A minibinder against a Cyclobacterium response regulator

The starting design is a helical minibinder of 72 residues that lays three of its helices against a response regulator transcription factor from Cyclobacterium.

Target sequence: MKSGYRLFAIDDEPSVLLIIQHYFKEKFDVKVFSKPADAIAVMHEGNLPDIIICDLNMPDINGSEFVEFIRSSGFFAEIPLIVLSATESSEKKIDILNLGADDFMVKPFNPKELEARINSILRRSGKLAMESING

Starting binder sequence: SILERAARGEELTAAEIRQGLKDLVELMRRGSKSPEAVARREEILRRLFEQYVAWSDRVPPGERKGPFLSLQ

Predicted starting complex, target first:
């Protein structure tokens, strides 16, 4: 049963998107994008996600640029954001978290671990707690 | 092919799982839309995904190396 929350996943690797889509399709309204520009276009139409999972290394707009864009936008600034990276680097992790990402995770990932991080972020942002109180 | 082996339930290496997922994405995009073809591809996806999760459960994050790391 879906939670009613919308998840955007942005990654230029199709297999990563397929893994996320398959695991989360029963839990979230999942939309996947191979290009960050396409996700941004959907968001400008008013179709906002409750959480974004975004790859760090993308050819058009990299993950750092995407985080900066989201955090500088009036309507998008508070959207929870997890960045995925192919490398474990304390420097990159610190940089991306300082730019405003809520979490950082190394690929390849266990989908169960990603889910746990998503739920933790949604609880802290008040989304799960507020829904629980109202339900 | 990797997809045929997956369909038969054969055990795959991490490299084969990664390649199988890539092959499946292309097949889903360009392949037949018949209900039989769609159902077969959904079964292959389920089998590949089960092996991916089993692999990721067994291998700690710092040791998840090989073909998936080459994707970034």

The binder's Leu21, Val25 and Met28 in helix 2, with Leu45 and Phe49 in helix 3, cover a target helix bearing Pro14, Leu18, Ile19, His22 and Tyr23. Further along helix 3, Tyr52, Trp55, Ser56 and Asp57 meet the target's Pro108 to Lys112, where a loop runs into a helix. From helix 4, Arg64, Phe68 and Leu69 gather around the target's Pro108. All structures and binding outcomes here are computed, not measured. Each new design is made from the best so far, called the working design, and compared with it.

Applied together to the starting binder, Phe49 to Thr and Tyr52 to Leu are predicted to be detrimental to binding. Both helix 3 rings lie against the target's Ile19 and Pro111, and Tyr52 also hydrogen bonds to the backbone of target Phe109. The variant cannot be placed reliably, perhaps because the smaller side chains cover less surface and leucine cannot make that bond.

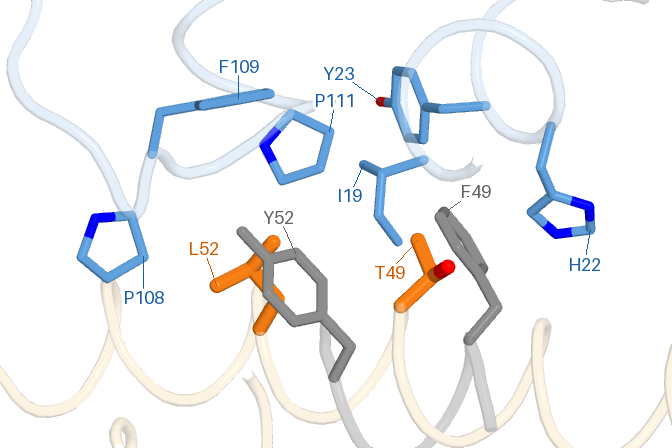
Phe49 to Thr and Tyr52 to Leu near target Ile19, Phe109 and Pro111, with old side chains gray, new ones orange and target residues blue. The close-ups each come from a single predicted structure, whose polar contacts are dashed; the description keeps to bonds found in a majority of the models.

With Leu45 to Ile and Gln72 to Phe, the predicted grip is looser than before. Leu45 rests on the target's Leu18 and His22, while the terminal Gln72 only grazes its Lys107. No dependable arrangement emerges. Isoleucine's branch near the backbone may suit helix 3 poorly, but either mutation could be responsible.

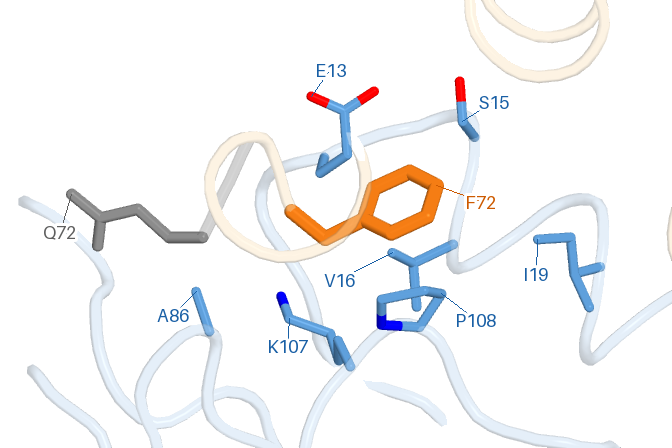
Gln72 to Phe, with target residues including Ala86, Lys107 and Pro108.

For Lys65 to Met, computed affinity improves on that of the working design. The helix 4 lysine has no lasting target contact, whereas methionine brushes the target's Ala86, Lys107 and Pro108, although binder Leu69 leaves Pro108. An uncharged chain plausibly sits more easily beside these nonpolar groups and the positive Lys107. Met65 is carried forward.

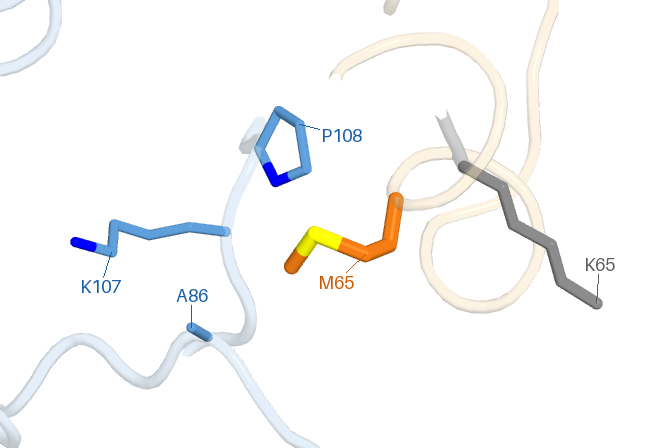
Lys65 to Met beside target Ala86, Lys107 and Pro108.

Introduced into this binder, Phe68 to Tyr is a large setback for predicted binding. The phenylalanine leans on the target's Pro108, and with a hydroxyl added the binder finds no convincing position. The contacts do not explain so large an effect.

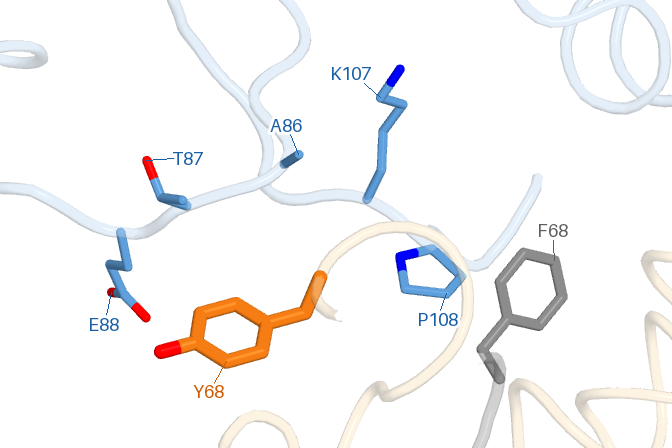
Phe68 to Tyr, laid onto the earlier design's pose, near target Ala86, Lys107 and Pro108.

Where Asp23 to Glu and Arg64 to Val are made, modelled affinity falls steeply. Asp23 in helix 2 makes no regular target contact, but Arg64 both lies against the target's Pro108 and hydrogen bonds to its backbone. Valine has neither the reach nor a side-chain donor, making it the likelier reason the variant's placement becomes uncertain.

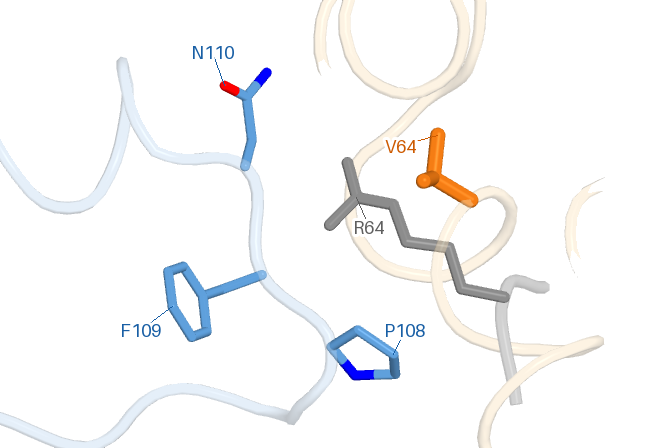
Arg64 to Val beside target Pro108, Phe109 and Asn110.

If the binder is given Leu21 to Tyr, it is expected to bind much worse. The leucine nestles against the target's Ser15 and Ile19, and the variant yields no trustworthy complex. A long ring with a polar tip may be hard to accommodate in these surroundings.

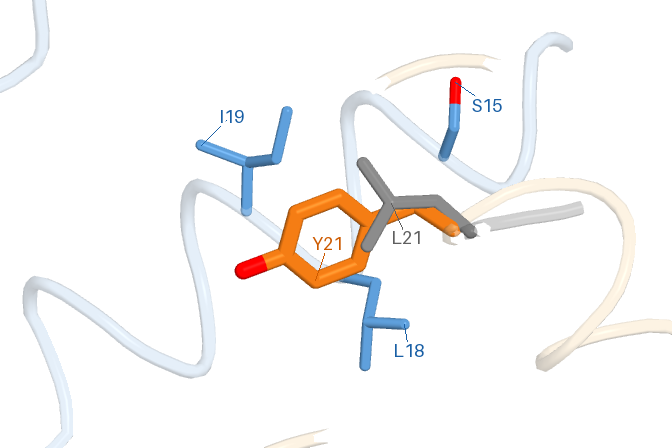
Leu21 to Tyr beside target Ser15, Leu18 and Ile19.

Applied as a pair, Arg64 to Ala and Met65 to Asp are predicted to weaken binding. Neither new residue keeps hold of the target, so helix 4 loses its hydrogen bond to target Pro108 and its light touch on Ala86 and Lys107. The binder shifts, and its Val53 leaves the target's Pro111. Both side chains are probably too short to span the gap.

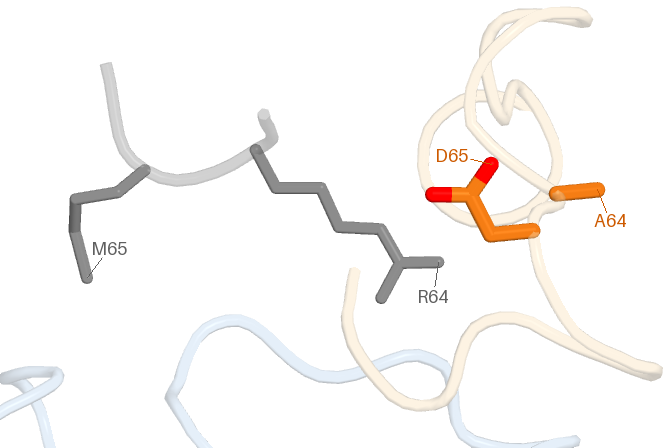
Arg64 to Ala and Met65 to Asp, with the old binder laid onto the new pose and no target residue close enough to draw.

The variant with Ser56 to Val and Ser70 to Ala has a much tighter predicted grip. Ser56 touches the target's Asn110, and valine reaches Pro108 as well. Elsewhere, binder Leu21 and Leu24 settle against target Leu18, and Met65 against target Lys107. Loop position 70 stays clear of the target, so a compact nonpolar group at 56 is the likelier cause, though it is not tested alone. Both mutations enter the working design.

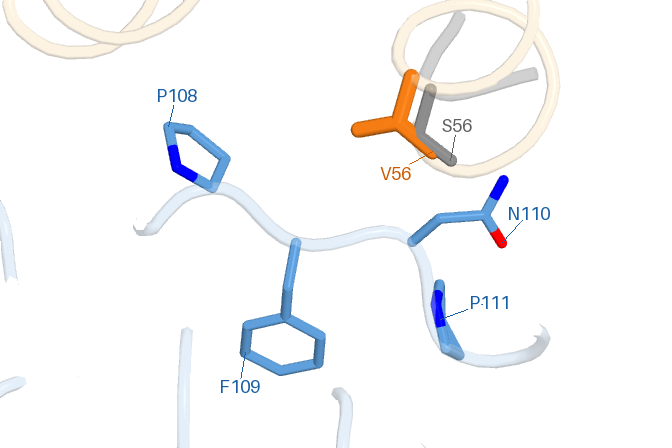
Ser56 to Val beside target Pro108, Phe109, Asn110 and Pro111.

For Tyr52 to Trp with Val53 to Ile, computed affinity declines. Tryptophan keeps the target's Ile19, Pro108 and the backbone bond to Phe109 but loses Pro111, which isoleucine touches just as valine does. Binder Lys22 and Met28 gain contacts on the target helix, while Arg64 loses its hydrogen bond and Met65 leaves target Lys107. The added bulk may tilt helix 4 away from the loop.

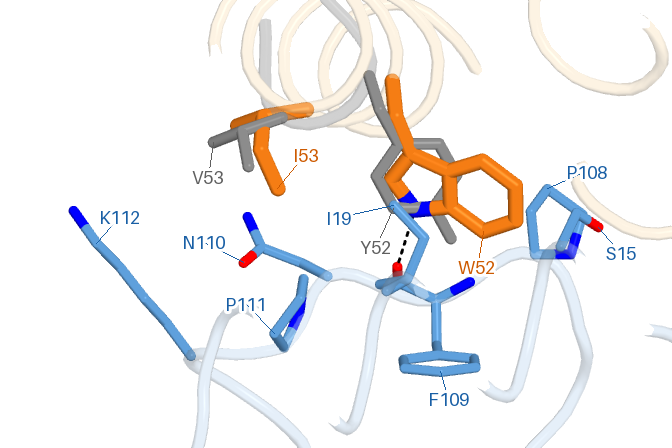
Tyr52 to Trp and Val53 to Ile among target Ile19, Pro108, Phe109 and Pro111.

Introduced alone, Asp57 to Ala is a neutral change for predicted binding. The hydrogen bond to the target's Asn110 disappears, and binder Met28 regains target Leu18. That bond may be worth little because water can replace it. The working design keeps Asp57.

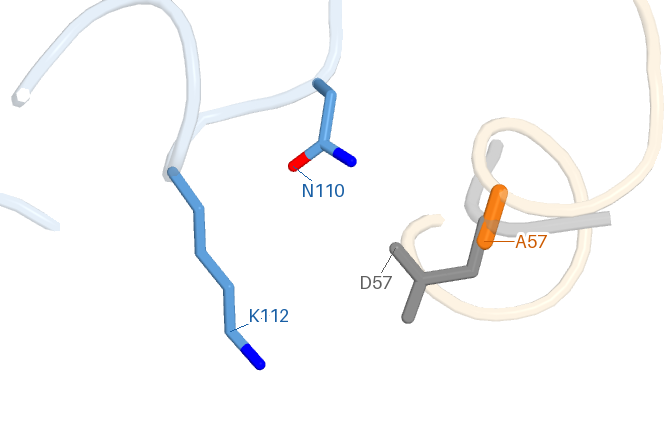
Asp57 to Ala near target Asn110 and Lys112.

Where Leu21 to Phe and Phe49 to Met are made, modelled affinity climbs. Phe21 keeps the target's Ile19 but gives up Ser15 and Leu18, and Met49 keeps Ile19, His22 and Tyr23 but gives up Pro111. Binder Met28 and Val53 gain target Leu18 and Lys112, respectively, while Met65 leaves Lys107 and binder Arg18 loses a salt bridge to target Glu13. The contacts do not clearly explain the gain, though a flexible methionine might make room for a ring that, unlike tyrosine, has no hydroxyl to bury. The pair is carried forward.

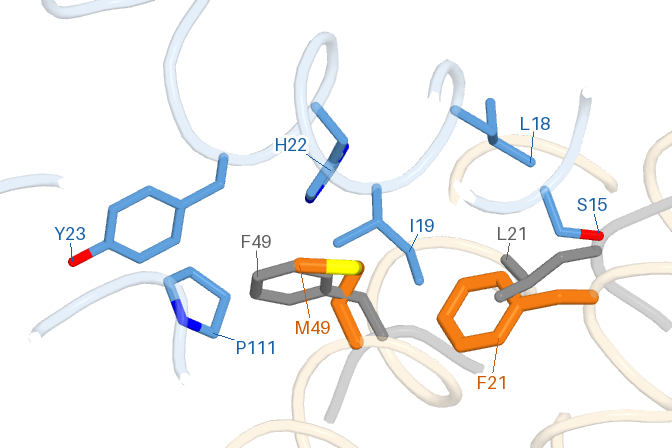
Leu21 to Phe and Phe49 to Met around target Ile19, His22 and Tyr23.

Given Val25 to Phe and Val56 to Tyr, the binder is expected to bind far worse. The valines sit against the target's Pro14 and Asn110, respectively, and with rings in their place no credible complex forms in the model. Crowding at either spot could be the cause.

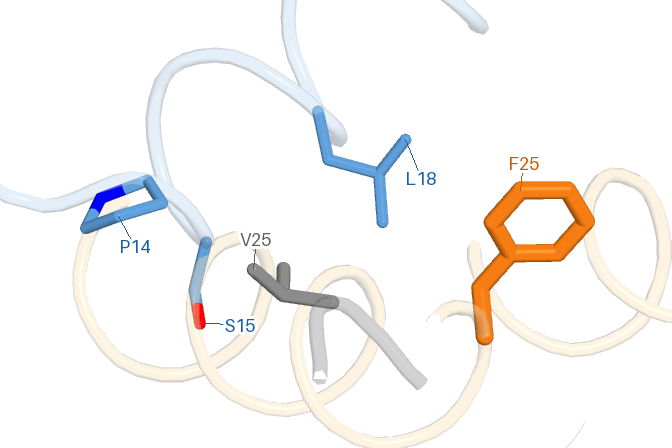
Val25 to Phe, laid onto the earlier design's pose, near target Pro14, Ser15 and Leu18.

Applied to this binder, Arg46 to Gln and Asp57 to Ser are predicted to be neutral for binding. In helix 3, glutamine hydrogen bonds to the target's His22, which arginine only skims. Serine keeps the bond to target Asn110 but loses the salt bridge to Lys112. These changes may cancel or may each matter little, and neither is kept.

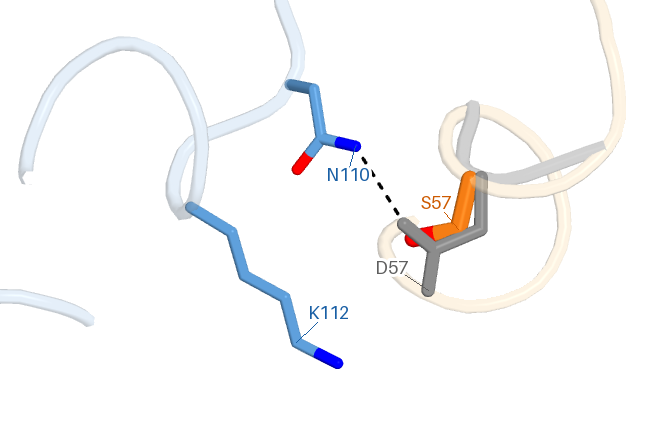
Asp57 to Ser near target Asn110 and Lys112.

With Val56 to Tyr alone, the predicted grip is far looser. Tyrosine extends beyond the target's Asn110 to Pro108 and Phe109 and hydrogen bonds to Glu113. However, binder Arg64 loses both its bond and its packing at Pro108, and Met65 leaves target Ala86. The ring appears to displace contacts worth more than its own. This mutation could account for the earlier paired loss, leaving the effect of Phe25 unknown.

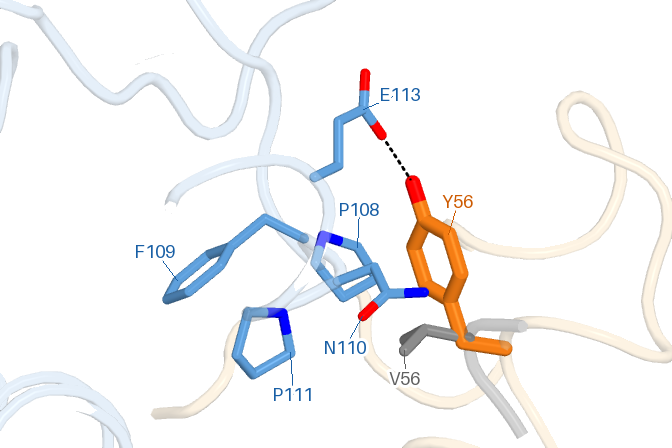
Val56 to Tyr among target Pro108, Phe109, Asn110 and Glu113.

For Asp57 to Ser with Arg64 to Tyr, computed affinity drops sharply. Ser57 again holds the target's Asn110 without the salt bridge, but Tyr64 makes no lasting contact. Binder Met65 and Phe68 also let go of the target. Since Ser57 was tolerated in another pairing, loss of the arginine is the probable cause, suggesting that it anchors helix 4.

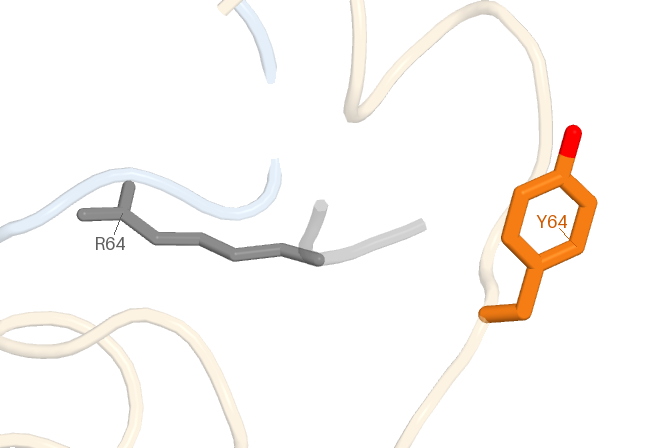
Arg64 to Tyr, with the old binder laid onto the new pose and no target residue close enough to draw.

Introduced into the present working design, Phe68 to Tyr leaves predicted binding about the same. Either ring rests on the target's Pro108, though binder Val53 loses target Lys112. This mutation was very costly earlier, so the intervening changes may have made the interface more forgiving. Phe68 stays.

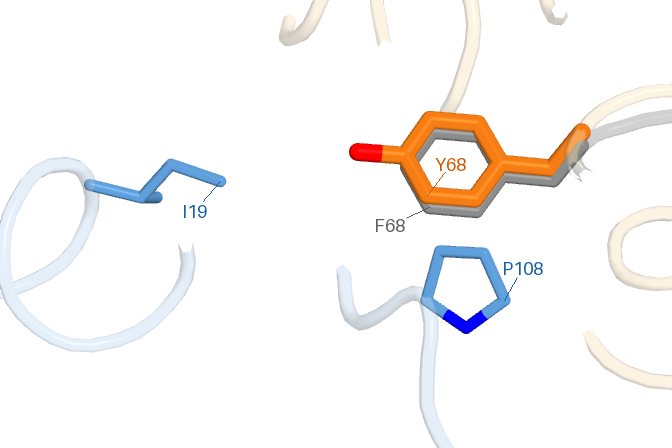
Phe68 to Tyr with target Ile19 and Pro108.

Where Val56 to Arg is made, modelled affinity plunges. Valine fits against the target's Asn110, whereas the arginine variant has no well-defined placement. Like tyrosine, arginine may be too large here, and it also brings positive charge near the binder's own Arg64.

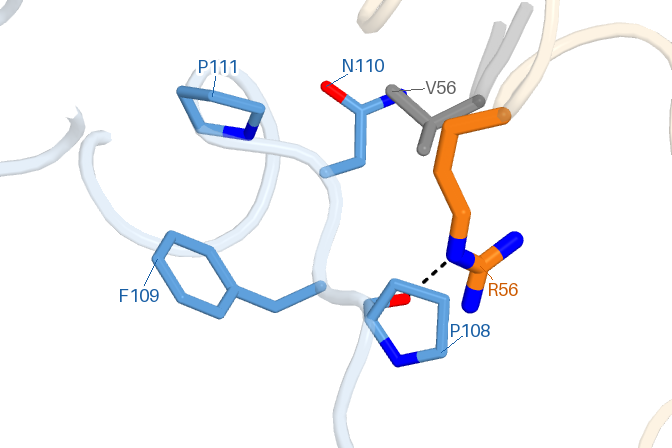
Val56 to Arg beside target Pro108, Phe109, Asn110 and Pro111.

The best design overall carries Leu21 to Phe, Phe49 to Met, Ser56 to Val, Lys65 to Met and Ser70 to Ala. It is predicted to bind far better than the start, with a confidently modelled interface.

Final binder sequence: SILERAARGEELTAAEIRQGFKDLVELMRRGSKSPEAVARREEILRRLMEQYVAWVDRVPPGERMGPFLALQ

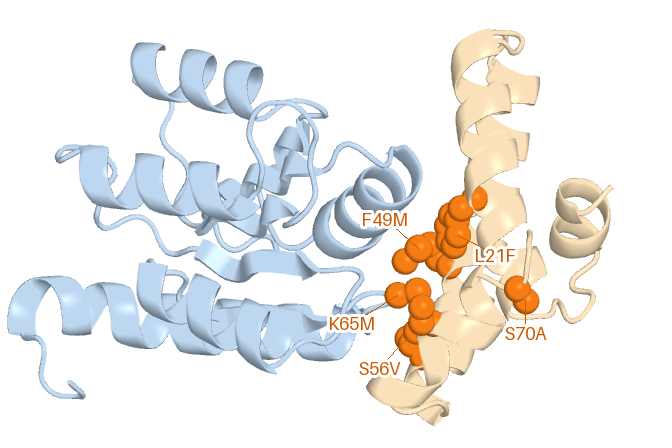
The final complex, with the target pale blue, the binder pale orange and side chains that differ from the start as orange spheres.

On the target helix from Pro14 to Tyr23, the predictions favor nonpolar cover from binder Phe21, Leu24, Val25, Met28, Leu45 and Met49, with Phe21 and Met49 supported only as a pair. At the target's Pro108 loop, they favor hydrogen bonds to the backbone from binder Tyr52 and Arg64, a compact nonpolar residue such as valine at 56, and an uncharged, flexible one such as methionine at 65. The binder rings at 55 and 68 complete the cover of that proline, while position 57 tolerates losing its charge.

The predictions argue against tyrosine at binder position 21 and tyrosine or arginine at 56, and tyrosine at 68 offers no gain and sometimes a large loss. Every design that replaces Tyr52 or Arg64 fares worse, although each also carries a second mutation. Above all, the models favor side chains that fill the space around the target's Pro108 while leaving the bonds to its backbone and that of Phe109 intact.